The target was agmatinase from Aeropyrum pernix.

Target sequence: MGDVTARSYREVVSAVEEKVASLRGGRLFIFLGGDHSITYATLRALRSFYRGRLGLVYLDAHPDLYDEYEGDRYSHACTLRRIVEEGFVDPRDVILAGVRAATPSQLDFAEKAGITVLGVEEAEDLAAYLKEGMPYYISYDLDVLDPAYAPGVGNPEPGGLSTREMVRIIKSLPEDVLAFDVVEASPPHDPSGLTLFTAAKIIRETLARARPPGWGEV

Starting minibinder sequence: SLKVTVRFFPGVSRRFRKIVIRELLQTFGVDDDEIDDEVLDEILDKLEANENGGLRTFTISDDGPKIEIV

Computed backbone of the complex, before any changes:
Amino acid sequence: MGDVTARSYREVVSAVEEKVASLRGGRLFIFLGGDHSITYATLRALRSFYRGRLGLVYLDAHPDLYDEYEGDRYSHACTLRRIVEEGFVDPRDVILAGVRAATPSQLDFAEKAGITVLGVEEAEDLAAYLKEGMPYYISYDLDVLDPAYAPGVGNPEPGGLSTREMVRIIKSLPEDVLAFDVVEASPPHDPSGLTLFTAAKIIRETLARARPPGWGEV
Amino acid sequence: SLKVTVRFFPGVSRRFRKIVIRELLQTFGVDDDEIDDEVLDEILDKLEANENGGLRTFTISDDGPKIEIV
Repeated sequence: MGDVTARSYREVVSAVEEKVASLRGGRLFIFLGGDHSITYATLRALRSFYRGRLGLVYLDAHPDLYDEYEGDRYSHACTLRRIVEEGFVDPRDVILAGVRAATPSQLDFAEKAGITVLGVEEAEDLAAYLKEGMPYYISYDLDVLDPAYAPGVGNPEPGGLSTREMVRIIKSLPEDVLAFDVVEASPPHDPSGLTLFTAAKIIRETLARARPPGWGEV
Repeated sequence: SLKVTVRFFPGVSRRFRKIVIRELLQTFGVDDDEIDDEVLDEILDKLEANENGGLRTFTISDDGPKIEIV
């Protein structure tokens, strides 16, 4: 599942680099992915041209803080670990929210790094941890939602967020958003398409609020 | 004015790509009766052409939709 190829990675980096020259116009980047490993690639690409301070909201049932998973350091299960270790964001500017499937070693890493970790019951308090003066990248792993609302994910974990809780969280997010992604939709597990309409709602609500860097510039 | 650039990674279903593109078109004021399945298929056929050569983007702004090839 951490199978973003080296070719696909380089293609994403090249495409994002070409588009960032237009940040003067208030451009918002949206990435629709397979598994969560794409977030490493998109953040690395953004860092090749955006050098300012950058926050990360990481909405996920899982911490993705393994150092390696099945021999792969770039697996979806390692994505947040690689992002913070390679310095794409300051771990103290990371909010990992909606967690309900963590191991003690992952939580120990988060604590030592200074990552803010909010479980499902605390996820709506996310806004209290947001910082001013920097844009955010927002990563929506659809498995943060309870399988009743997003059944079409690879690693479903009961006891997740409702769609109404998610909308309340989105409405409390910062407007200063550089980019966001939506990951972990798995079509074979979603014959009704419910998960896709849930994802579309997330996209719509985020678009209604986002004002990327350069908003209002000529 | 806001510009939105969307990238679809490999493995994102065509059904999902249509849902997202419809959402973006509506967000930027394209009328519902101008967005039928043939319009969405035409956009996706262009986006998915030569996908092995790179990821293409769908960009939309107040000036309307554009497809850029990377």

All structures and effects described here were computed, and none was confirmed by experiment.

The first round tested I19D, which was predicted to bind far worse than the starting design. In the binder's helix, I19 had packed against target L196 and F197, whereas the aspartate variant yielded no reliable bound structure. A short, charged side chain was probably a poor partner for this hydrophobic surface. The starting design remained the template.

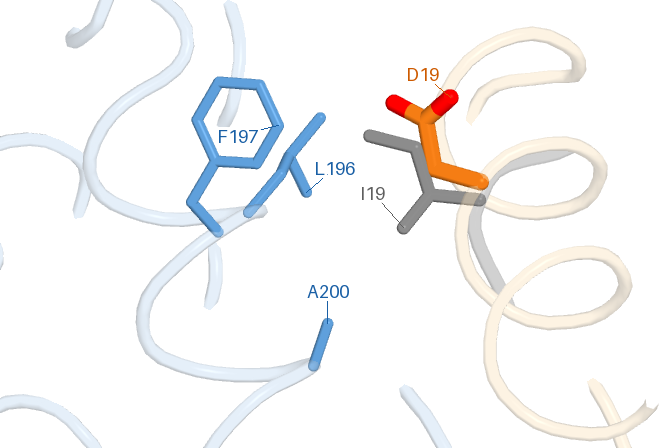
I19D is shown with target L196, F197 and A200, with the old side chain in gray, the new one in orange and target residues in blue. The close-ups each come from a single predicted structure, whose polar contacts are dashed; the text counts only contacts that most of the models share.

L55W, in round 2, left predicted binding about the same and was not kept. The leucine, in a binder loop, had only grazed target A15, and the tryptophan found no consistent contact. The added bulk apparently had little to rest against.

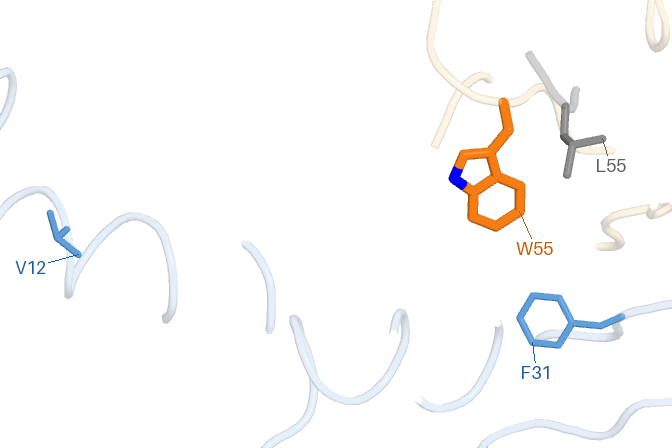
L55W is shown near target V12 and F31.

In round 3, the R7W variant was predicted to bind better and became the template. Position 7 lay in the binder's first strand, which paired with a target strand. Arginine had made backbone hydrogen bonds to target I30 and L32 and packed against F31. Tryptophan preserved all of these and also reached A15, V16 and K19 on a neighboring target helix. Elsewhere, binder F9 gained target V16 and binder V4 lost target L207, among other shifts. The improvement probably came from covering a largely nonpolar patch between the target's strand and helix.

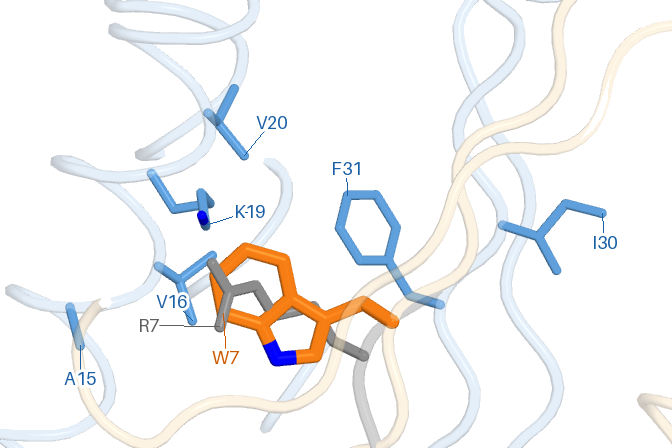
R7W is shown with target A15, V16, K19, V20, I30 and F31.

Round 4 introduced S1A, with no appreciable change in predicted binding. Serine and alanine at the binder's N-terminus both made only marginal contact with target W215, so the hydroxyl seemed to matter little. The template was unchanged.

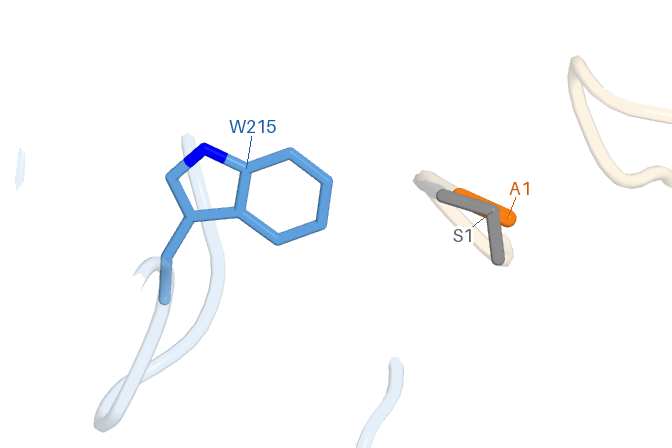
S1A is shown beside target W215.

With N52D in round 5, predicted binding was again similar, and the replacement was set aside. The asparagine, in a binder loop, had no stable contact, while the aspartate packed against target K19 and formed a salt bridge with it. Binder W7 also gained target V20, and binder T5 lost target F29. The new ion pair brought no net benefit, perhaps because exposed charges are already well solvated by water.

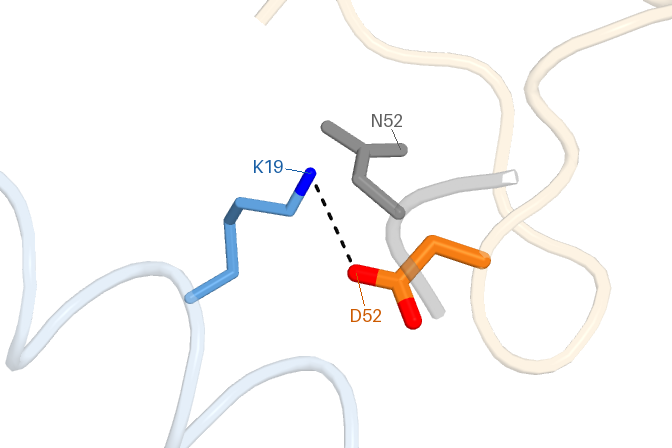
N52D is shown with target K19, with the old binder superimposed on the new pose.

Round 6 tested F9R, which was predicted to bind worse and was not retained. Just past the end of the binder's first strand, F9 had occupied a mostly hydrophobic pocket formed by target V12, V16, F31, L32, G33, I38 and T42. Arginine kept the backbone hydrogen bond to L32 but packed only against G33 and G34. Binder W7 also lost target K19. The charged side chain was probably unsuited to the pocket and left its nonpolar walls uncovered.

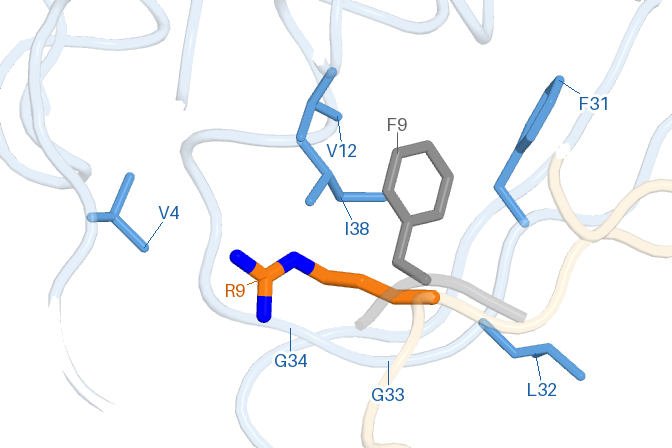
F9R is shown with target V12, F31, L32, G33, G34 and I38.

V70Q followed in round 7 and was predicted to bind better, so it joined R7W in the template. At the binder's C-terminus, valine had made a backbone hydrogen bond to target K19 and packed against target L23. Glutamine kept the hydrogen bond but lacked the packing in this structure. These contacts did not explain the gain.

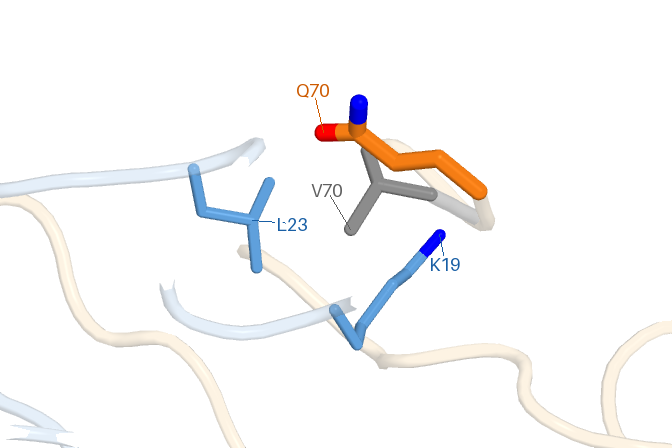
V70Q is shown with target K19 and L23.

In round 8, T5I was predicted to bind far worse, and threonine stayed. In the binder's first strand, T5 had hydrogen-bonded to target R27, packed against R27 and F29, and paired through its backbone with L28 and I30. Isoleucine kept the packing and pairing and even reached target L23, but it had no hydroxyl for the bond to R27. Binder V4 and V20 also lost their contacts with target L28 and I203, respectively. The polar interaction, or the close fit of the smaller side chain, seemed to be worth more than added hydrophobic surface.

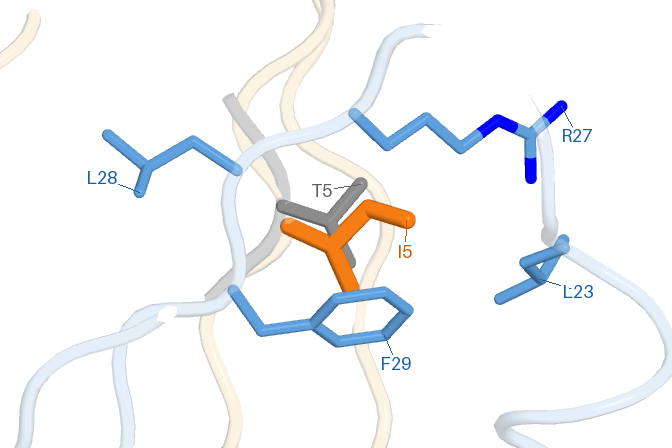
T5I is shown with target L23, R27, L28 and F29.

The W7M variant of round 9 was predicted to bind better and became the template, with Q70 retained. Methionine made the same strand contacts as tryptophan, packing against target V16, K19 and F31 and keeping the backbone bonds to I30 and L32. The differences arose elsewhere: binder L24 reached target L207, binder L55 reached target V16, and binder T59 hydrogen-bonded to target R27, while binder T57 lost target K19. A slimmer, flexible nonpolar side chain may have covered the same patch while letting the rest of the binder settle more closely.

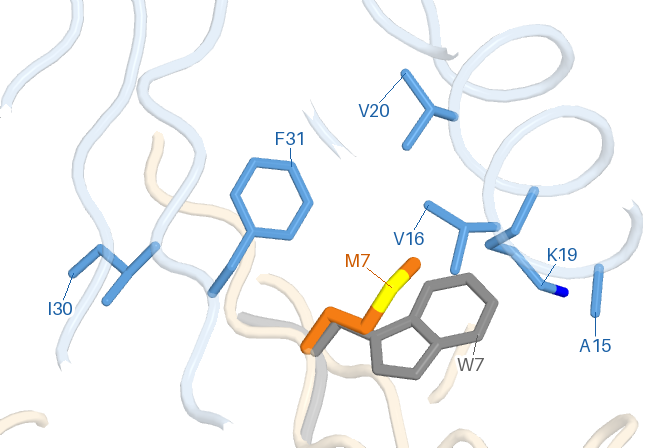
W7M is shown with target A15, V16, K19, V20, I30 and F31.

For F9L, in round 10, predicted binding was essentially unchanged, and phenylalanine was kept. Leucine retained the backbone bond to target L32 and packed against F31, L32 and I38, but no longer reached V12, V16, G33 or T42. Binder P10 picked up target V12, and binder V4 regained target L207. Together with F9R, this suggested that the pocket needed a hydrophobic occupant, though not necessarily an aromatic one.

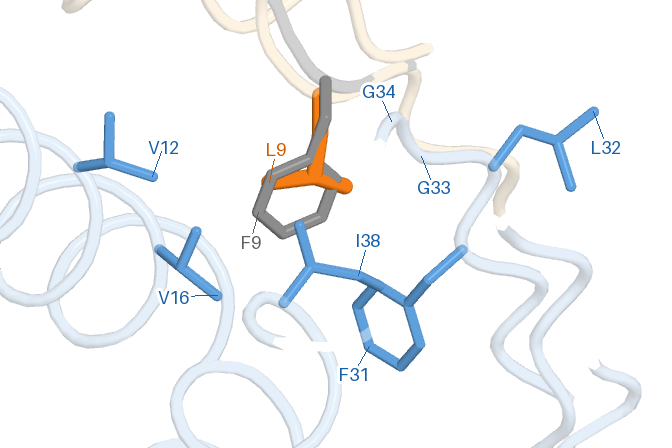
F9L is shown with target V12, V16, F31, L32, G33, G34 and I38.

Round 11 tested V4A, which was predicted to bind about as well as the template and was not adopted. Valine in the binder's first strand had packed against target L28 and I30, which alanine hardly reached. Binder L2 meanwhile exchanged target R211 for W215. The packing at position 4 appeared to be dispensable.

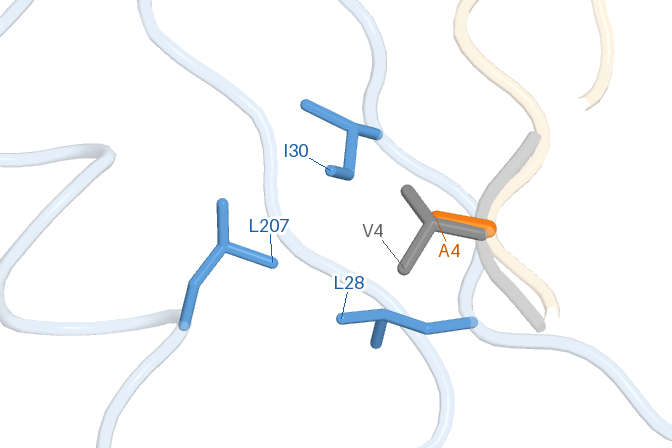
V4A is shown with target L28, I30 and L207.

T27F made little difference to predicted binding in round 12, and the template stood. Threonine in the binder's helix had only brushed target L207, whereas phenylalanine packed against it. Binder E23 shifted its packing from target R204 to A200, and binder L2 and V20 lost target R211 and I203, respectively. These losses may have offset the new hydrophobic contact.

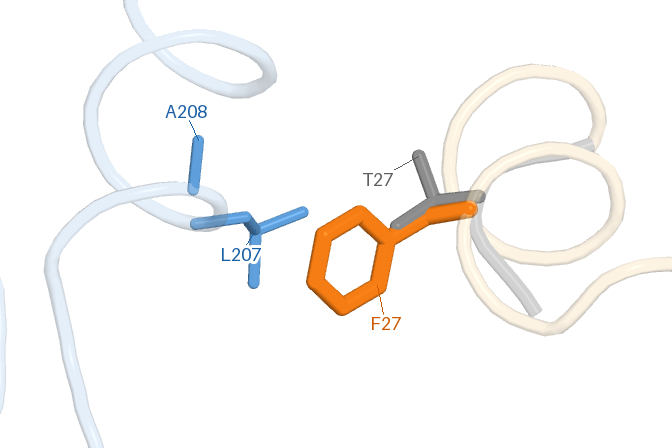
T27F is shown with target L207 and A208.

In round 13, L2E was neutral for predicted binding and was not carried forward. Leucine at the start of the binder's strand had packed against target R211 and P212. Glutamate kept only P212 and formed no salt bridge with the arginine. Next to it, binder K3 traded its backbone bond to target L28 for one to R27 and moved its side chain away from R27's like charge. This end of the strand seemed able to rearrange at little net cost.

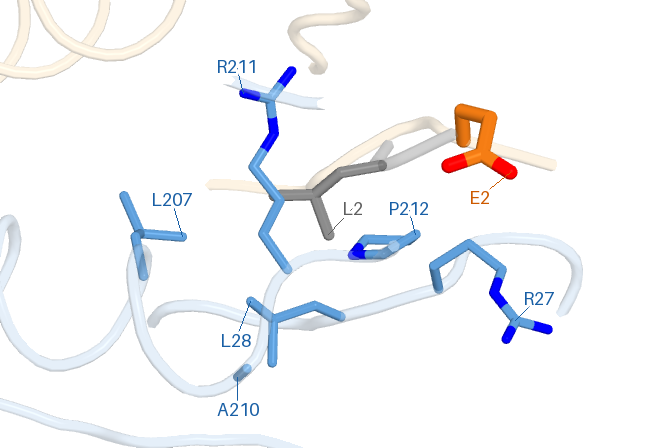
L2E is shown with target R27, L28, L207, A210, R211 and P212.

The T57P variant of round 14 was predicted to bind worse and was dropped. Threonine in the binder's second strand had made only slight contact with target K19 and L23, while proline packed against both. However, binder V20, L24 and L55 lost their contacts with target I203, L207 and A15, respectively. Proline lacks a backbone amide hydrogen and restricts the chain, so it may have distorted the strand and shifted other parts of the binder.

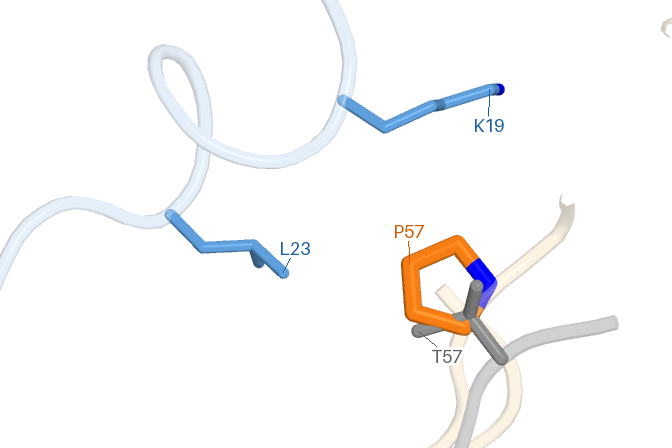
T57P is shown with target K19 and L23.

Round 15 brought R15K, with predicted binding comparable to that of the template, which kept its arginine. In the binder's helix, R15 had packed against target L196 and hydrogen-bonded to the backbone of target S192. Lysine preserved only the packing, which suggested that this hydrogen bond contributed little.

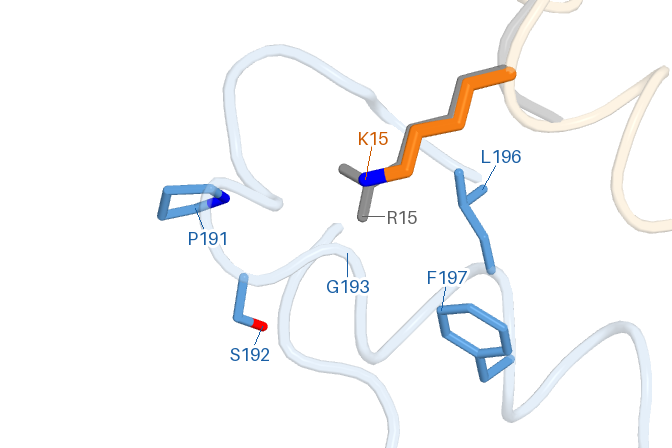
R15K is shown with target P191, S192, G193, L196 and F197.

M7Q, in round 16, was predicted to bind worse, so methionine remained. Glutamine kept the backbone bonds to target I30 and L32 and the contact with F31, but lost V16 and K19, leaving the same pattern as the original arginine. Binder L24, T59 and Q70 also lost contacts with target L207, R27 and L23, respectively. Because glutamine and methionine are similar in size, polarity was the likely cause: of the four residues tried here, only the two hydrophobic ones reached the target helix.

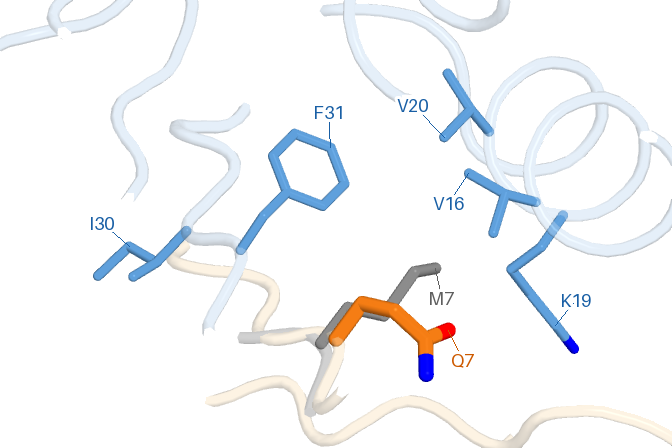
M7Q is shown with target V16, K19, V20, I30 and F31.

In round 17, V20I produced no clear change in predicted binding and was not kept. Valine in the binder's helix had packed against target L32 and I203. Isoleucine added target A200, but binder L24 lost target L207. The site appeared to accommodate the larger side chain without net benefit.

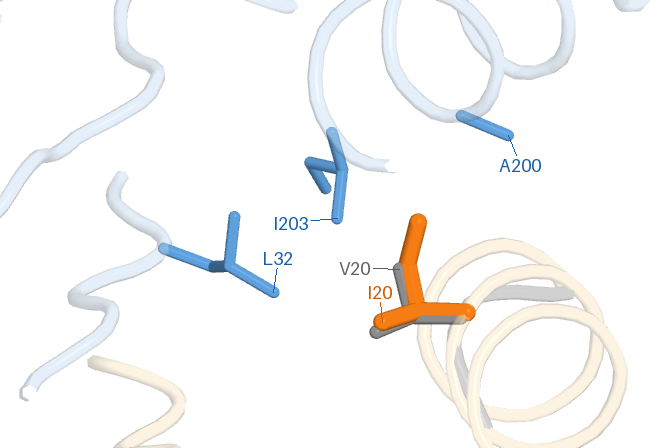
V20I is shown with target L32, A200 and I203.

The best design overall was the template from round 9, which differed from the start by R7M/V70Q. It was predicted to bind far better than the starting design, and its interface was modelled with confidence.

Final sequence: SLKVTVMFFPGVSRRFRKIVIRELLQTFGVDDDEIDDEVLDEILDKLEANENGGLRTFTISDDGPKIEIQ

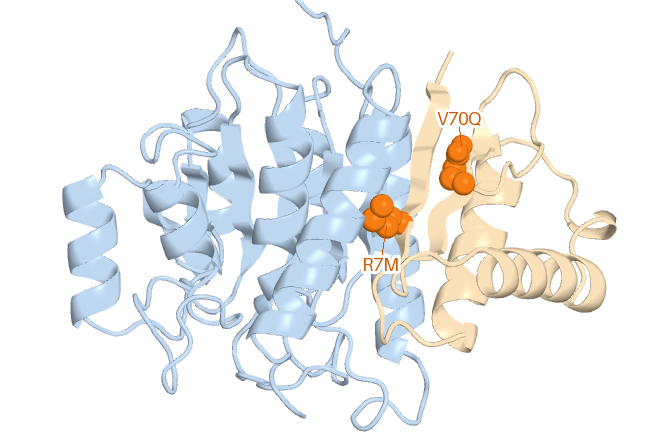
The final complex is shown with the target in pale blue, the binder in pale orange and the side chains that differ from the start as orange spheres.

For this target, the predictions favored a binder strand paired with target L28, I30 and L32, together with a helix lying against target L196, F197, I203 and L207. Along the strand, they favored threonine at position 5 to hydrogen-bond to target R27, and a hydrophobic residue at position 7 to span target V16, K19 and F31, with methionine the best of those tried. Position 9 called for phenylalanine or leucine against target F31, L32 and I38. In the binder's helix, they favored isoleucine at position 19 and accepted valine or isoleucine at position 20. Binder F16 packed against target L196 and A199, and binder E23 formed a salt bridge with target R204, but neither was varied. Glutamine was preferred to valine at position 70, for reasons that remained unclear.

The predictions argued against charged or polar side chains at binder positions 7, 9 and 19, isoleucine at position 5, and proline at position 57. New peripheral contacts, such as a salt bridge to target K19 or an aromatic ring against target L207, brought no predicted gain on their own.